The target, an Hpt domain protein from Eubacteriales: MNVEECYTKIGGSYATAVRLFKTDERIIKYFKIMQKDTNLDVLCKALEQNDYETAFCAAHTLKGLALNMQFTALADEVSALTELLRPREANVNIMPLLSKTKQTYQTTLSYIDTCLESTERRSCCEYER

The starting binder, an antibody Fv: VH: QVQLQQSGPRLVRPSQTLSLTCAISGDFKSPFLILWSWIRQSPSRGLEWLGRTISFHRILNDYAVSVKSRITVNPDTSRNQFTLQLNSVTPEDTALYYCARREDFFGDEDDVKEYWGQGTLVTVSS VL: QSALTQPASVSGSPGQSITISCTGTSSDVERLSYVSWYQQHPDKAPKVLLYEVSQRMSGVSSRFSGSKSGNTASLTISGLQAEDQADYHCSSDLRFTEVVFGGGTKLTVL

Predicted starting complex, target first:
Amino acid sequence: MNVEECYTKIGGSYATAVRLFKTDERIIKYFKIMQKDTNLDVLCKALEQNDYETAFCAAHTLKGLALNMQFTALADEVSALTELLRPREANVNIMPLLSKTKQTYQTTLSYIDTCLESTERRSCCEYER
Amino acid sequence: QVQLQQSGPRLVRPSQTLSLTCAISGDFKSPFLILWSWIRQSPSRGLEWLGRTISFHRILNDYAVSVKSRITVNPDTSRNQFTLQLNSVTPEDTALYYCARREDFFGDEDDVKEYWGQGTLVTVSS
Amino acid sequence: QSALTQPASVSGSPGQSITISCTGTSSDVERLSYVSWYQQHPDKAPKVLLYEVSQRMSGVSSRFSGSKSGNTASLTISGLQAEDQADYHCSSDLRFTEVVFGGGTKLTVL
């Protein structure tokens, strides 16, 4: 799966991303950094603890990431979730939208992982320990 | 433009901690990605990358395997500084130490910039 | 131990073209990624010439070009000039987790 196919699968804009980032190699670099992201886990844990300030900050950070990477589908969902969290209080619509956002985020990372595996030349050169 | 100025001791005794500071100044644009690195150079080993801070929506650190157990790097945005701490030094840590900063930007013709400090020669000796 | 091999020295005359190679040296390095090239004059910090294999930094002469084939990256300097006499280093950011440098190449302009 190349970078363009990956953007199609995740519901993002490859045309905009390549115009902004210039090359697939740079996009791949940013994909590798995204694999280290923990904001969804932070968001989910904060909501379990009714910590709406932490939840808002995590959602706002994830929104920035999704917008910058041109993951349009994820960005739309996280933007809506960020607005539900902005008052820093309970809202009956948070958990349904969180569930949808979690699915989209997890799917996005799964396609990114598949894309990175396909662009790496897997052979005897894979790092051991 | 960003400018890097290094400071720190020139002589450190074996088993002590080497601490270096890299001060950042100049006109800041809003880069999409910042890599702040420490690199050292010696006649016997050439250039060696030690570690970096990655600023990409949050702060992440990567360290060279060879020093990972002894190294800490820390950004200090309130003081516009980036620091290195290398614990338990030996004479093999004698080198010229550099800080370096690489910045990625959106949609600009000149979309990657890199700056290096002037270097700090550190001798580890009793 | 360096994962990248460069020739220790190369030489050329003014006006010639020269090429400096940078090769992954172990089964742990199948392909170079995010290759950069640096020029270093005596008593100066390294100056980046190229990044991402072939992209020139702003202000770097078009006489400097880069390429990659398999696990070997190359820096080519065309129209060699006296001020090109320096040390040249390659680097690779292995899977964007660890940066390694080559051993360096001393370029002499005769």
């Amino acid at each position: 799966m190349n970078v363009e196919e990956c953007y199609t699968k995740i519901g993002g804009s490859y045309a905009t991303a390549v115009r902004l980032f210039k090359t697939d190699e740079r996009i791949i670099k940013y994909f590798k950094i995204m694999q280290k992201d923990t904001n969804l886990d932070v968001l989910c844990k904060a909501l379990e603890q009714n910590d709406y300030e932490t939840a808002f900050c995590a959602a706002h950070t994830l929104k920035g990431l999704a917008l910058n990477m041109q993951f349009t589908a994820l960005a739309d969902e996280v933007s809506a979730l960020t607005e539900l969290l902005r008052p820093r209080e309970a809202n009956v619509n948070i958990m349904p939208l969180l569930s949808k956002t979690k699915q989209t985020y997890q799917t996005t990372l799964s396609y990114i992982d598949t894309c990175l595996e396909s662009t790496e030349r897997r052979s005897c050169c894979e790092y051991e320990r | 433009q960003v400018q890097l100025q290094q400071s720190g001791p020139r002589l450190v005794r074996p088993s002590q901690t080497l601490s270096l500071t890299c001060a950042i100044s100049g006109d800041f644009k809003s880069p999409f990605l910042i890599l702040w690195s420490w690199i050292r150079q010696s006649p016997s080993r050439g250039l060696e990358w030690l570690g970096r801070t990655i600023s990409f929506h949050r702060i992440l650190n990567d360290y060279a395997v060879s020093v990972k157990s002894r190294i800490t790097v820390n950004p200090d945005t309130s003081r516009n500084q980036f620091t290195l701490q290398l614990n338990s030094v030996t004479p093999e840590d004698t080198a010229l130490y550099y800080c370096a900063r690489r910045e990625d930007f959106f949609g600009d013709e000149d979309d990657v910039k890199e700056y290096w400090g002037q270097g700090t020669l550190v001798t580890v000796s009793s | 131990q360096s994962a990248l091999t460069q020739p220790a020295s190369v030489s050329g005359s003014p006006g010639q073209s020269i090429t400096i190679s940078c090769t992954g040296t172990s089964s742990d390095v199948e392909r170079l990624s995010y290759v950069s090239w640096y020029q270093q004059h005596p008593d100066k910090a390294p100056k980046v010439l190229l990044y991402e294999v072939s992209q020139r930094m702003s202000g770097v002469s078009s006489r400097f070009s880069g390429s990659k084939s398999g696990n070997t990256a190359s820096l080519t300097i065309s129209g060699l000039q006296a001020e090109d006499q320096a040390d040249y280093h390659c680097s690779s950011d292995l899977r964007f987790t660890e940066v390694v440098f080559g051993g360096g190449t001393k370029l002499t302009v005769l």

The site is mostly helical. It offers hydrophobic and aromatic side chains, including Phe21, Tyr30, Ile33 and Leu65, alongside the positive charges of Lys22, Arg26, Lys29 and Lys36. Binder residues are marked heavy or light, and unmarked ones are the target's; numbering runs sequentially along each chain, not by an antibody scheme. Nothing here is measured: every structure and outcome is a prediction. Each candidate is built on, and compared with, the best design so far, called the reference.

How does tyrosine in place of heavy Phe32 stack up against the starting design? Roughly level in predicted binding. This CDR-H1 phenylalanine rests against Phe21, Tyr30 and Asn68, while tyrosine keeps only Tyr30, so the other contacts seem dispensable. The reference stays.

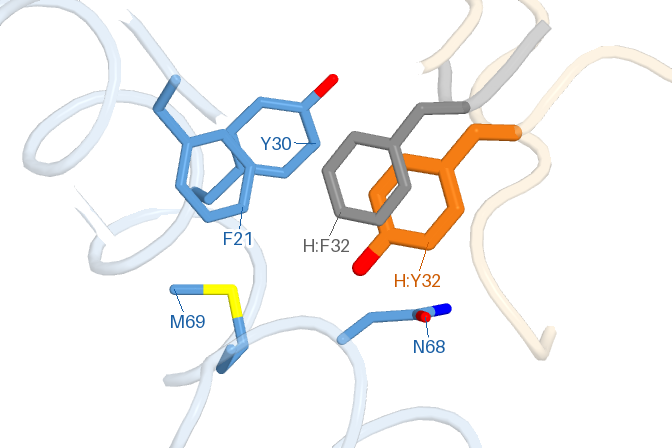
Tyrosine (orange) in place of heavy Phe32 (gray), with target Phe21, Tyr30 and Asn68 in blue. Dashes in these pictures mark polar contacts in a single prediction; a bond that most other predictions lack is treated as absent in the text.

What is serine in place of light Glu52 likely to do to binding? Diminish it, the prediction says. The glutamate, in CDR-L2, forms salt bridges with Arg26 and Lys29. Serine is short and uncharged, and the candidate cannot be placed reliably on the target, plausibly because those bridges are gone. We keep glutamate.

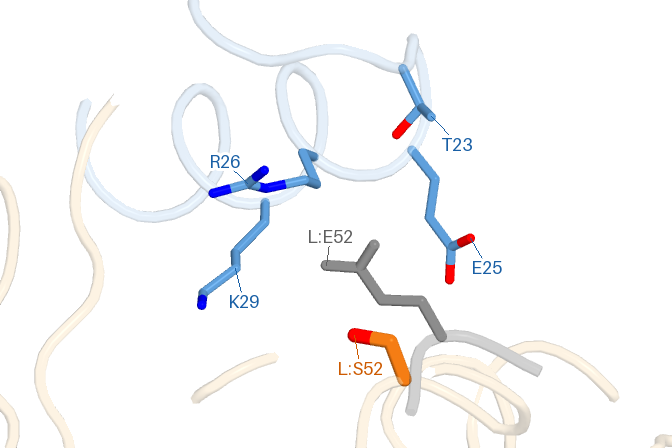
Serine in place of light Glu52, with target Arg26 and Lys29.

Could phenylalanine in place of heavy His57 weaken the interaction? Unlikely; it is predicted to strengthen it, and this candidate becomes the reference. In CDR-H2, histidine lies against Thr61, Gly64 and Leu65 and hydrogen-bonds to Asn68. Phenylalanine keeps only Leu65 here, while light Phe96 gains a backbone hydrogen bond to Lys36. A more hydrophobic ring may suit the leucine, but the contacts alone do not explain the gain.

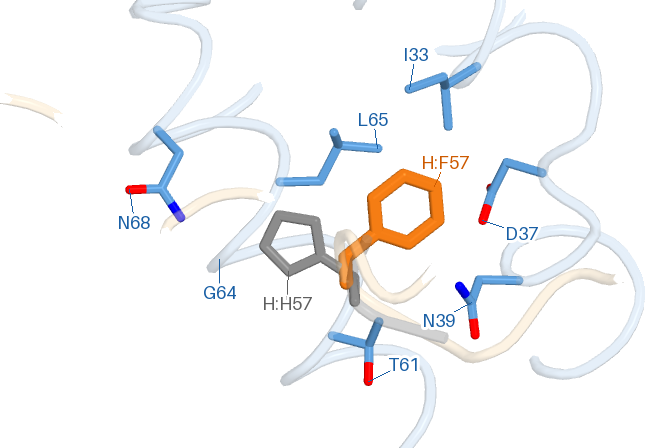
Phenylalanine in place of heavy His57, with target Thr61, Gly64, Leu65 and Asn68.

Does asparagine in place of heavy Phe32 bring stronger binding? No; computed binding about matches the reference, which stands. Asparagine gives up the ring's packing and merely grazes Asn68, but heavy Phe106 picks up Tyr30 and Asn68, perhaps covering for the loss.

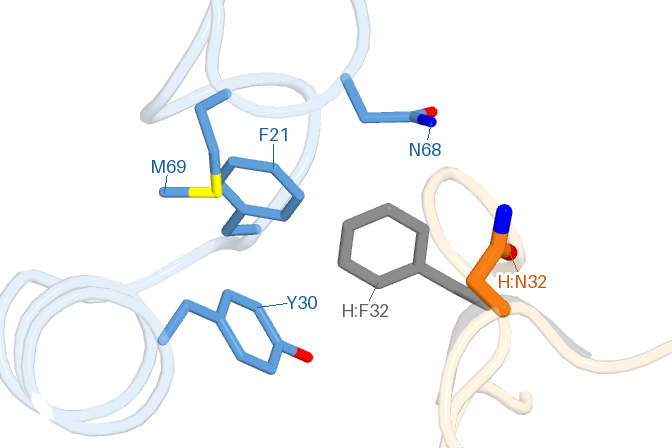
Asparagine in place of heavy Phe32, with target Phe21, Tyr30 and Asn68.

If we put serine in place of heavy Asp111 and isoleucine in place of light Phe96, should we expect improvement? No, expect a steep decline. The CDR-H3 aspartate touches Lys22, and the CDR-L3 ring lies across Lys29, Lys32 and Ile33. With both replaced, no dependable arrangement of the complex emerges. Lost charge, lost ring surface or both could be responsible, and neither mutation is kept.

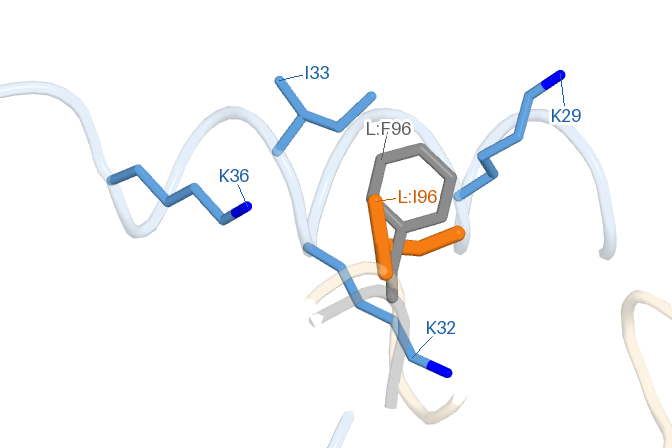
Isoleucine in place of light Phe96, with target Lys29, Lys32, Ile33 and Lys36.

How does methionine in place of light Tyr34 compare with the reference? About even in modelled binding, so tyrosine stays. This CDR-L1 residue leans on Lys29 and hydrogen-bonds to its backbone. Methionine preserves the packing without the bond, suggesting that the bond adds little.

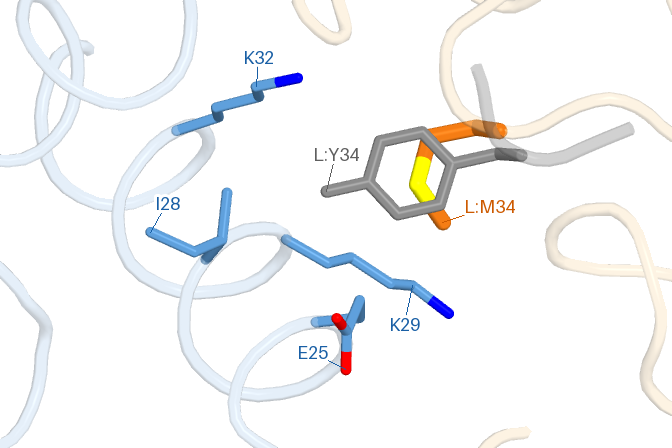
Methionine in place of light Tyr34, with target Glu25 and Lys29.

What should proline in place of light Glu52 do to binding? It is predicted to diminish it sharply, and is dropped. Proline cannot make the salt bridges to Arg26 and Lys29, and the binder's placement becomes uncertain. Serine also lacks the charge; proline's larger penalty may come from constraining the loop's backbone as well.

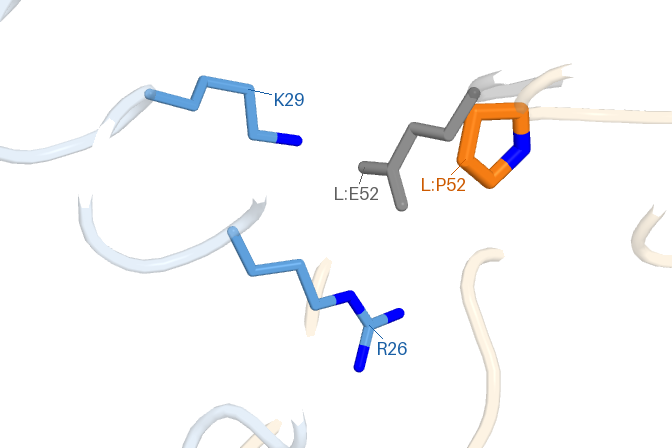
Proline in place of light Glu52, with target Arg26 and Lys29.

Could glutamate in place of heavy Asp104, with asparagine in place of light Glu98, weaken the interaction? Unlikely; predicted binding stays similar. The longer acid in CDR-H3 retains both the salt bridge to Lys29 and the hydrogen bond to Tyr30. Light position 98, in CDR-L3, has no lasting contact with the target either way. The reference is unchanged.

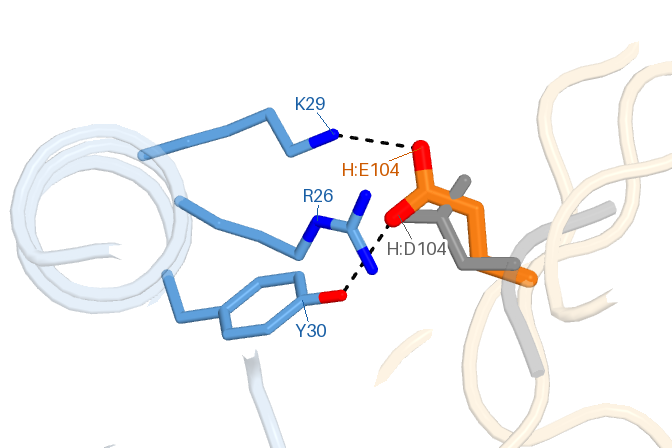
Glutamate in place of heavy Asp104, with target Arg26, Lys29 and Tyr30.

Does proline in place of heavy Phe106 bring stronger binding than the reference? Yes, much stronger by computation, and we carry it forward. Both residues sit against Leu20 and Phe21. Elsewhere, light Tyr34 gains a hydrogen bond to the Glu25 backbone and light Phe96 loses its bond to Lys36, a trade that hardly explains so large a change. Proline may hold CDR-H3 in a shape that fits the site.

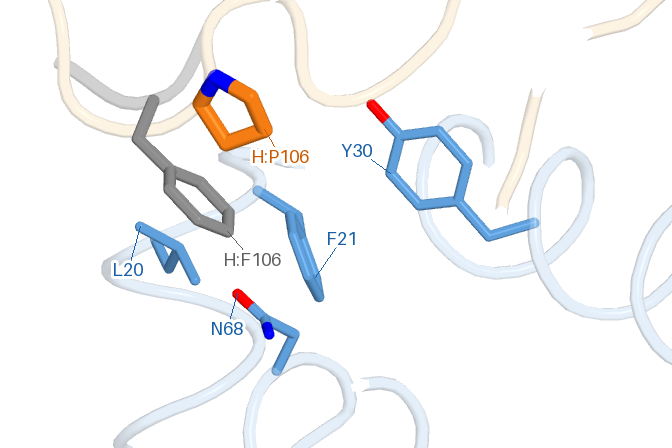
Proline in place of heavy Phe106, with target Leu20 and Phe21.

With glutamine in place of heavy Arg58 and glutamate in place of heavy Asp104, should the binder improve? Yes, a large improvement is expected, and both enter the reference. In CDR-H2, arginine hydrogen-bonds to Thr38 and the Lys36 backbone. Glutamine keeps these bonds, adds one to the Thr38 backbone and touches Asp37; it also removes a positive charge near Lys36. Glutamate again preserves the links to Lys29 and Tyr30. Its earlier neutral showing points toward glutamine as the cause, but neither mutation is tested alone.

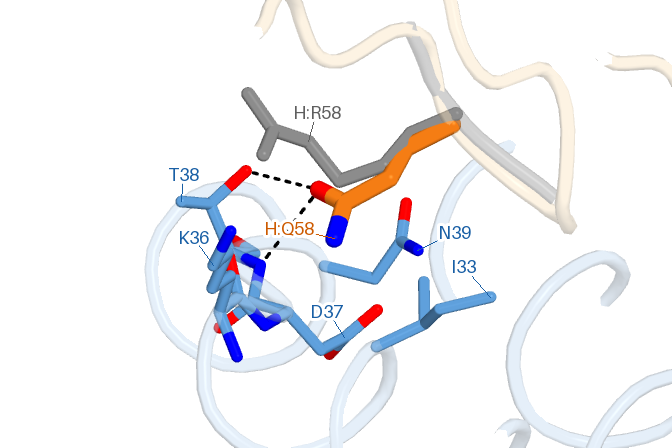
Glutamine in place of heavy Arg58, with target Lys36, Asp37 and Thr38.

How does a candidate with leucine in place of heavy Phe57 and threonine in place of light Phe96 stack up? Far behind the reference in predicted binding. By now heavy Phe57 spans Thr61, Gly64, Leu65 and Asn68, with a backbone hydrogen bond to Asn39; leucine reaches only Leu65. Threonine trades the light-chain ring's hold on Lys29 and Ile33 for Lys32. Both smaller residues lose contacts, so we cannot apportion the blame, and both rings stay.

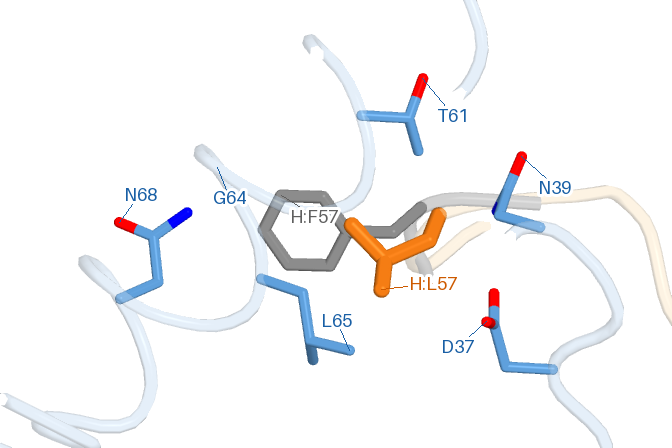
Leucine in place of heavy Phe57, with target Asn39, Thr61, Leu65 and Asn68.

What is valine in place of heavy Phe56 likely to do? Greatly reduce modelled binding, so it is set aside. This CDR-H2 ring bridges Tyr30, Ile33 and Leu65. Valine meets only Ile33, and neighbouring heavy Phe57 loses Thr61 and Asn68. Being hydrophobic is apparently not enough: this patch seems to need reach and bulk.

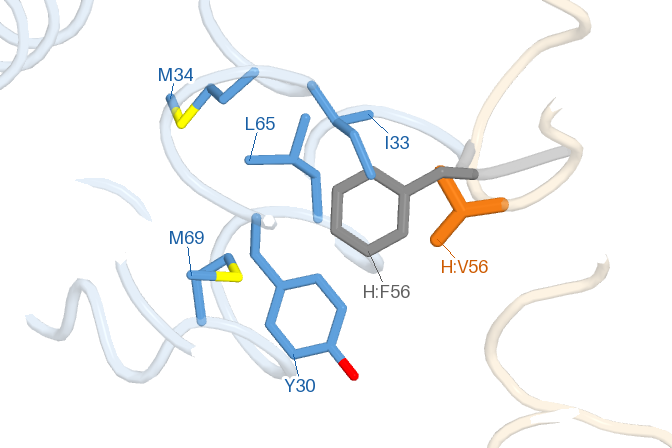
Valine in place of heavy Phe56, with target Tyr30, Ile33 and Leu65.

Could methionine in place of light Ser26 weaken the interaction? Probably not; computed binding is about the same, and serine remains. Neither side chain at this CDR-L1 position consistently reaches the target, so the extra hydrophobic surface presumably goes unused.

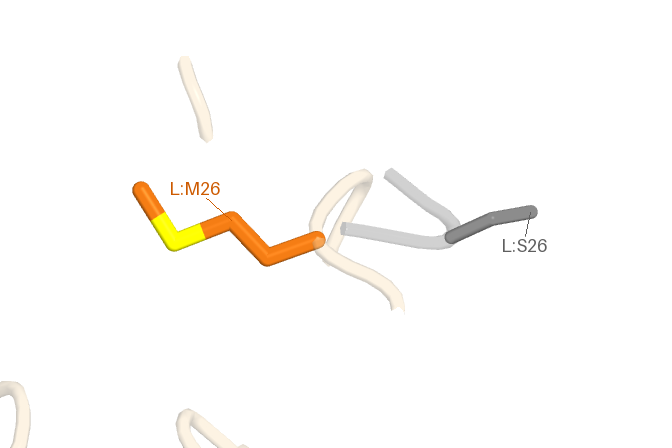
Methionine in place of light Ser26, with the old binder laid onto the new pose and no target residue near enough to draw.

Does tryptophan in place of heavy Glu104, with tyrosine in place of light Ser26, bring stronger binding? No, predicted binding weakens drastically, and the reference holds. The candidate has no trustworthy placement, so its contacts cannot be read. Tryptophan removes the acid that engages Lys29 and Tyr30 and adds bulk. That makes it the likelier culprit, since light Ser26 makes no steady contact, though tyrosine cannot be cleared.

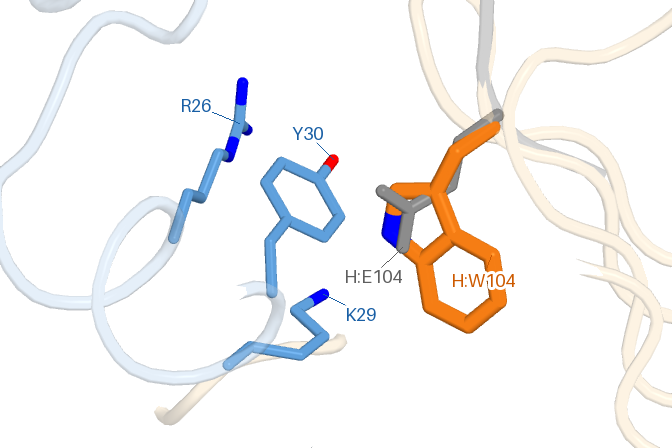
Tryptophan in place of heavy Glu104, with target Arg26, Lys29 and Tyr30.

If we introduce phenylalanine in place of heavy Gln58 and leucine in place of heavy Pro106, should we expect improvement? No, expect a decline; neither is adopted. Phenylalanine settles against Ile33, Lys36 and Asp37 but forfeits glutamine's hydrogen bonds. Leucine keeps Phe21, loses Leu20 and may loosen the loop, where heavy Asp111 also loses a salt bridge to Lys22. Either mutation could account for the result.

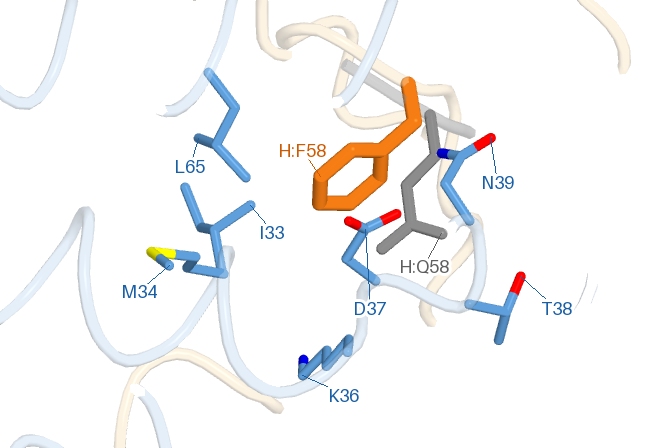
Phenylalanine in place of heavy Gln58, with target Ile33, Lys36, Asp37 and Thr38.

The best design overall: VH: QVQLQQSGPRLVRPSQTLSLTCAISGDFKSPFLILWSWIRQSPSRGLEWLGRTISFFQILNDYAVSVKSRITVNPDTSRNQFTLQLNSVTPEDTALYYCARREEFPGDEDDVKEYWGQGTLVTVSS VL: QSALTQPASVSGSPGQSITISCTGTSSDVERLSYVSWYQQHPDKAPKVLLYEVSQRMSGVSSRFSGSKSGNTASLTISGLQAEDQADYHCSSDLRFTEVVFGGGTKLTVL

It differs from the start by heavy Phe57, heavy Gln58, heavy Glu104 and heavy Pro106, and is predicted to bind far better.

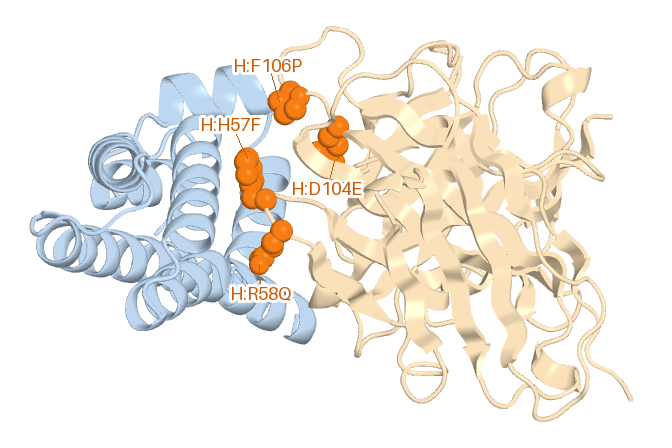
The whole final complex, with the target pale blue, the binder pale orange and side chains that differ from the start as orange spheres.

So what does this target want? The predictions favor aromatic rings at heavy 56 and 57, covering Tyr30, Ile33 and the helix around Leu65. They probably favor another at light 96, over Lys29 and Ile33, although that position changes only in paired mutations. They also favor acids facing the positive patch: glutamate at light 52 for Arg26 and Lys29, either acid at heavy 104 for Lys29 and Tyr30, and, less certainly, aspartate at heavy 111. Proline is preferred at heavy 106, beside Leu20 and Phe21, and a neutral, hydrogen-bonding glutamine appears to suit heavy 58, along Lys36 to Thr38.

Heavy 32, light 34 and light 98 tolerate the replacements tried, as light 26 does methionine, with no clear predicted gain. What the predictions advise against is shrinking the CDR-H2 rings, removing the acids that face Arg26 and Lys29, and exchanging the glutamine and proline together for larger hydrophobic side chains.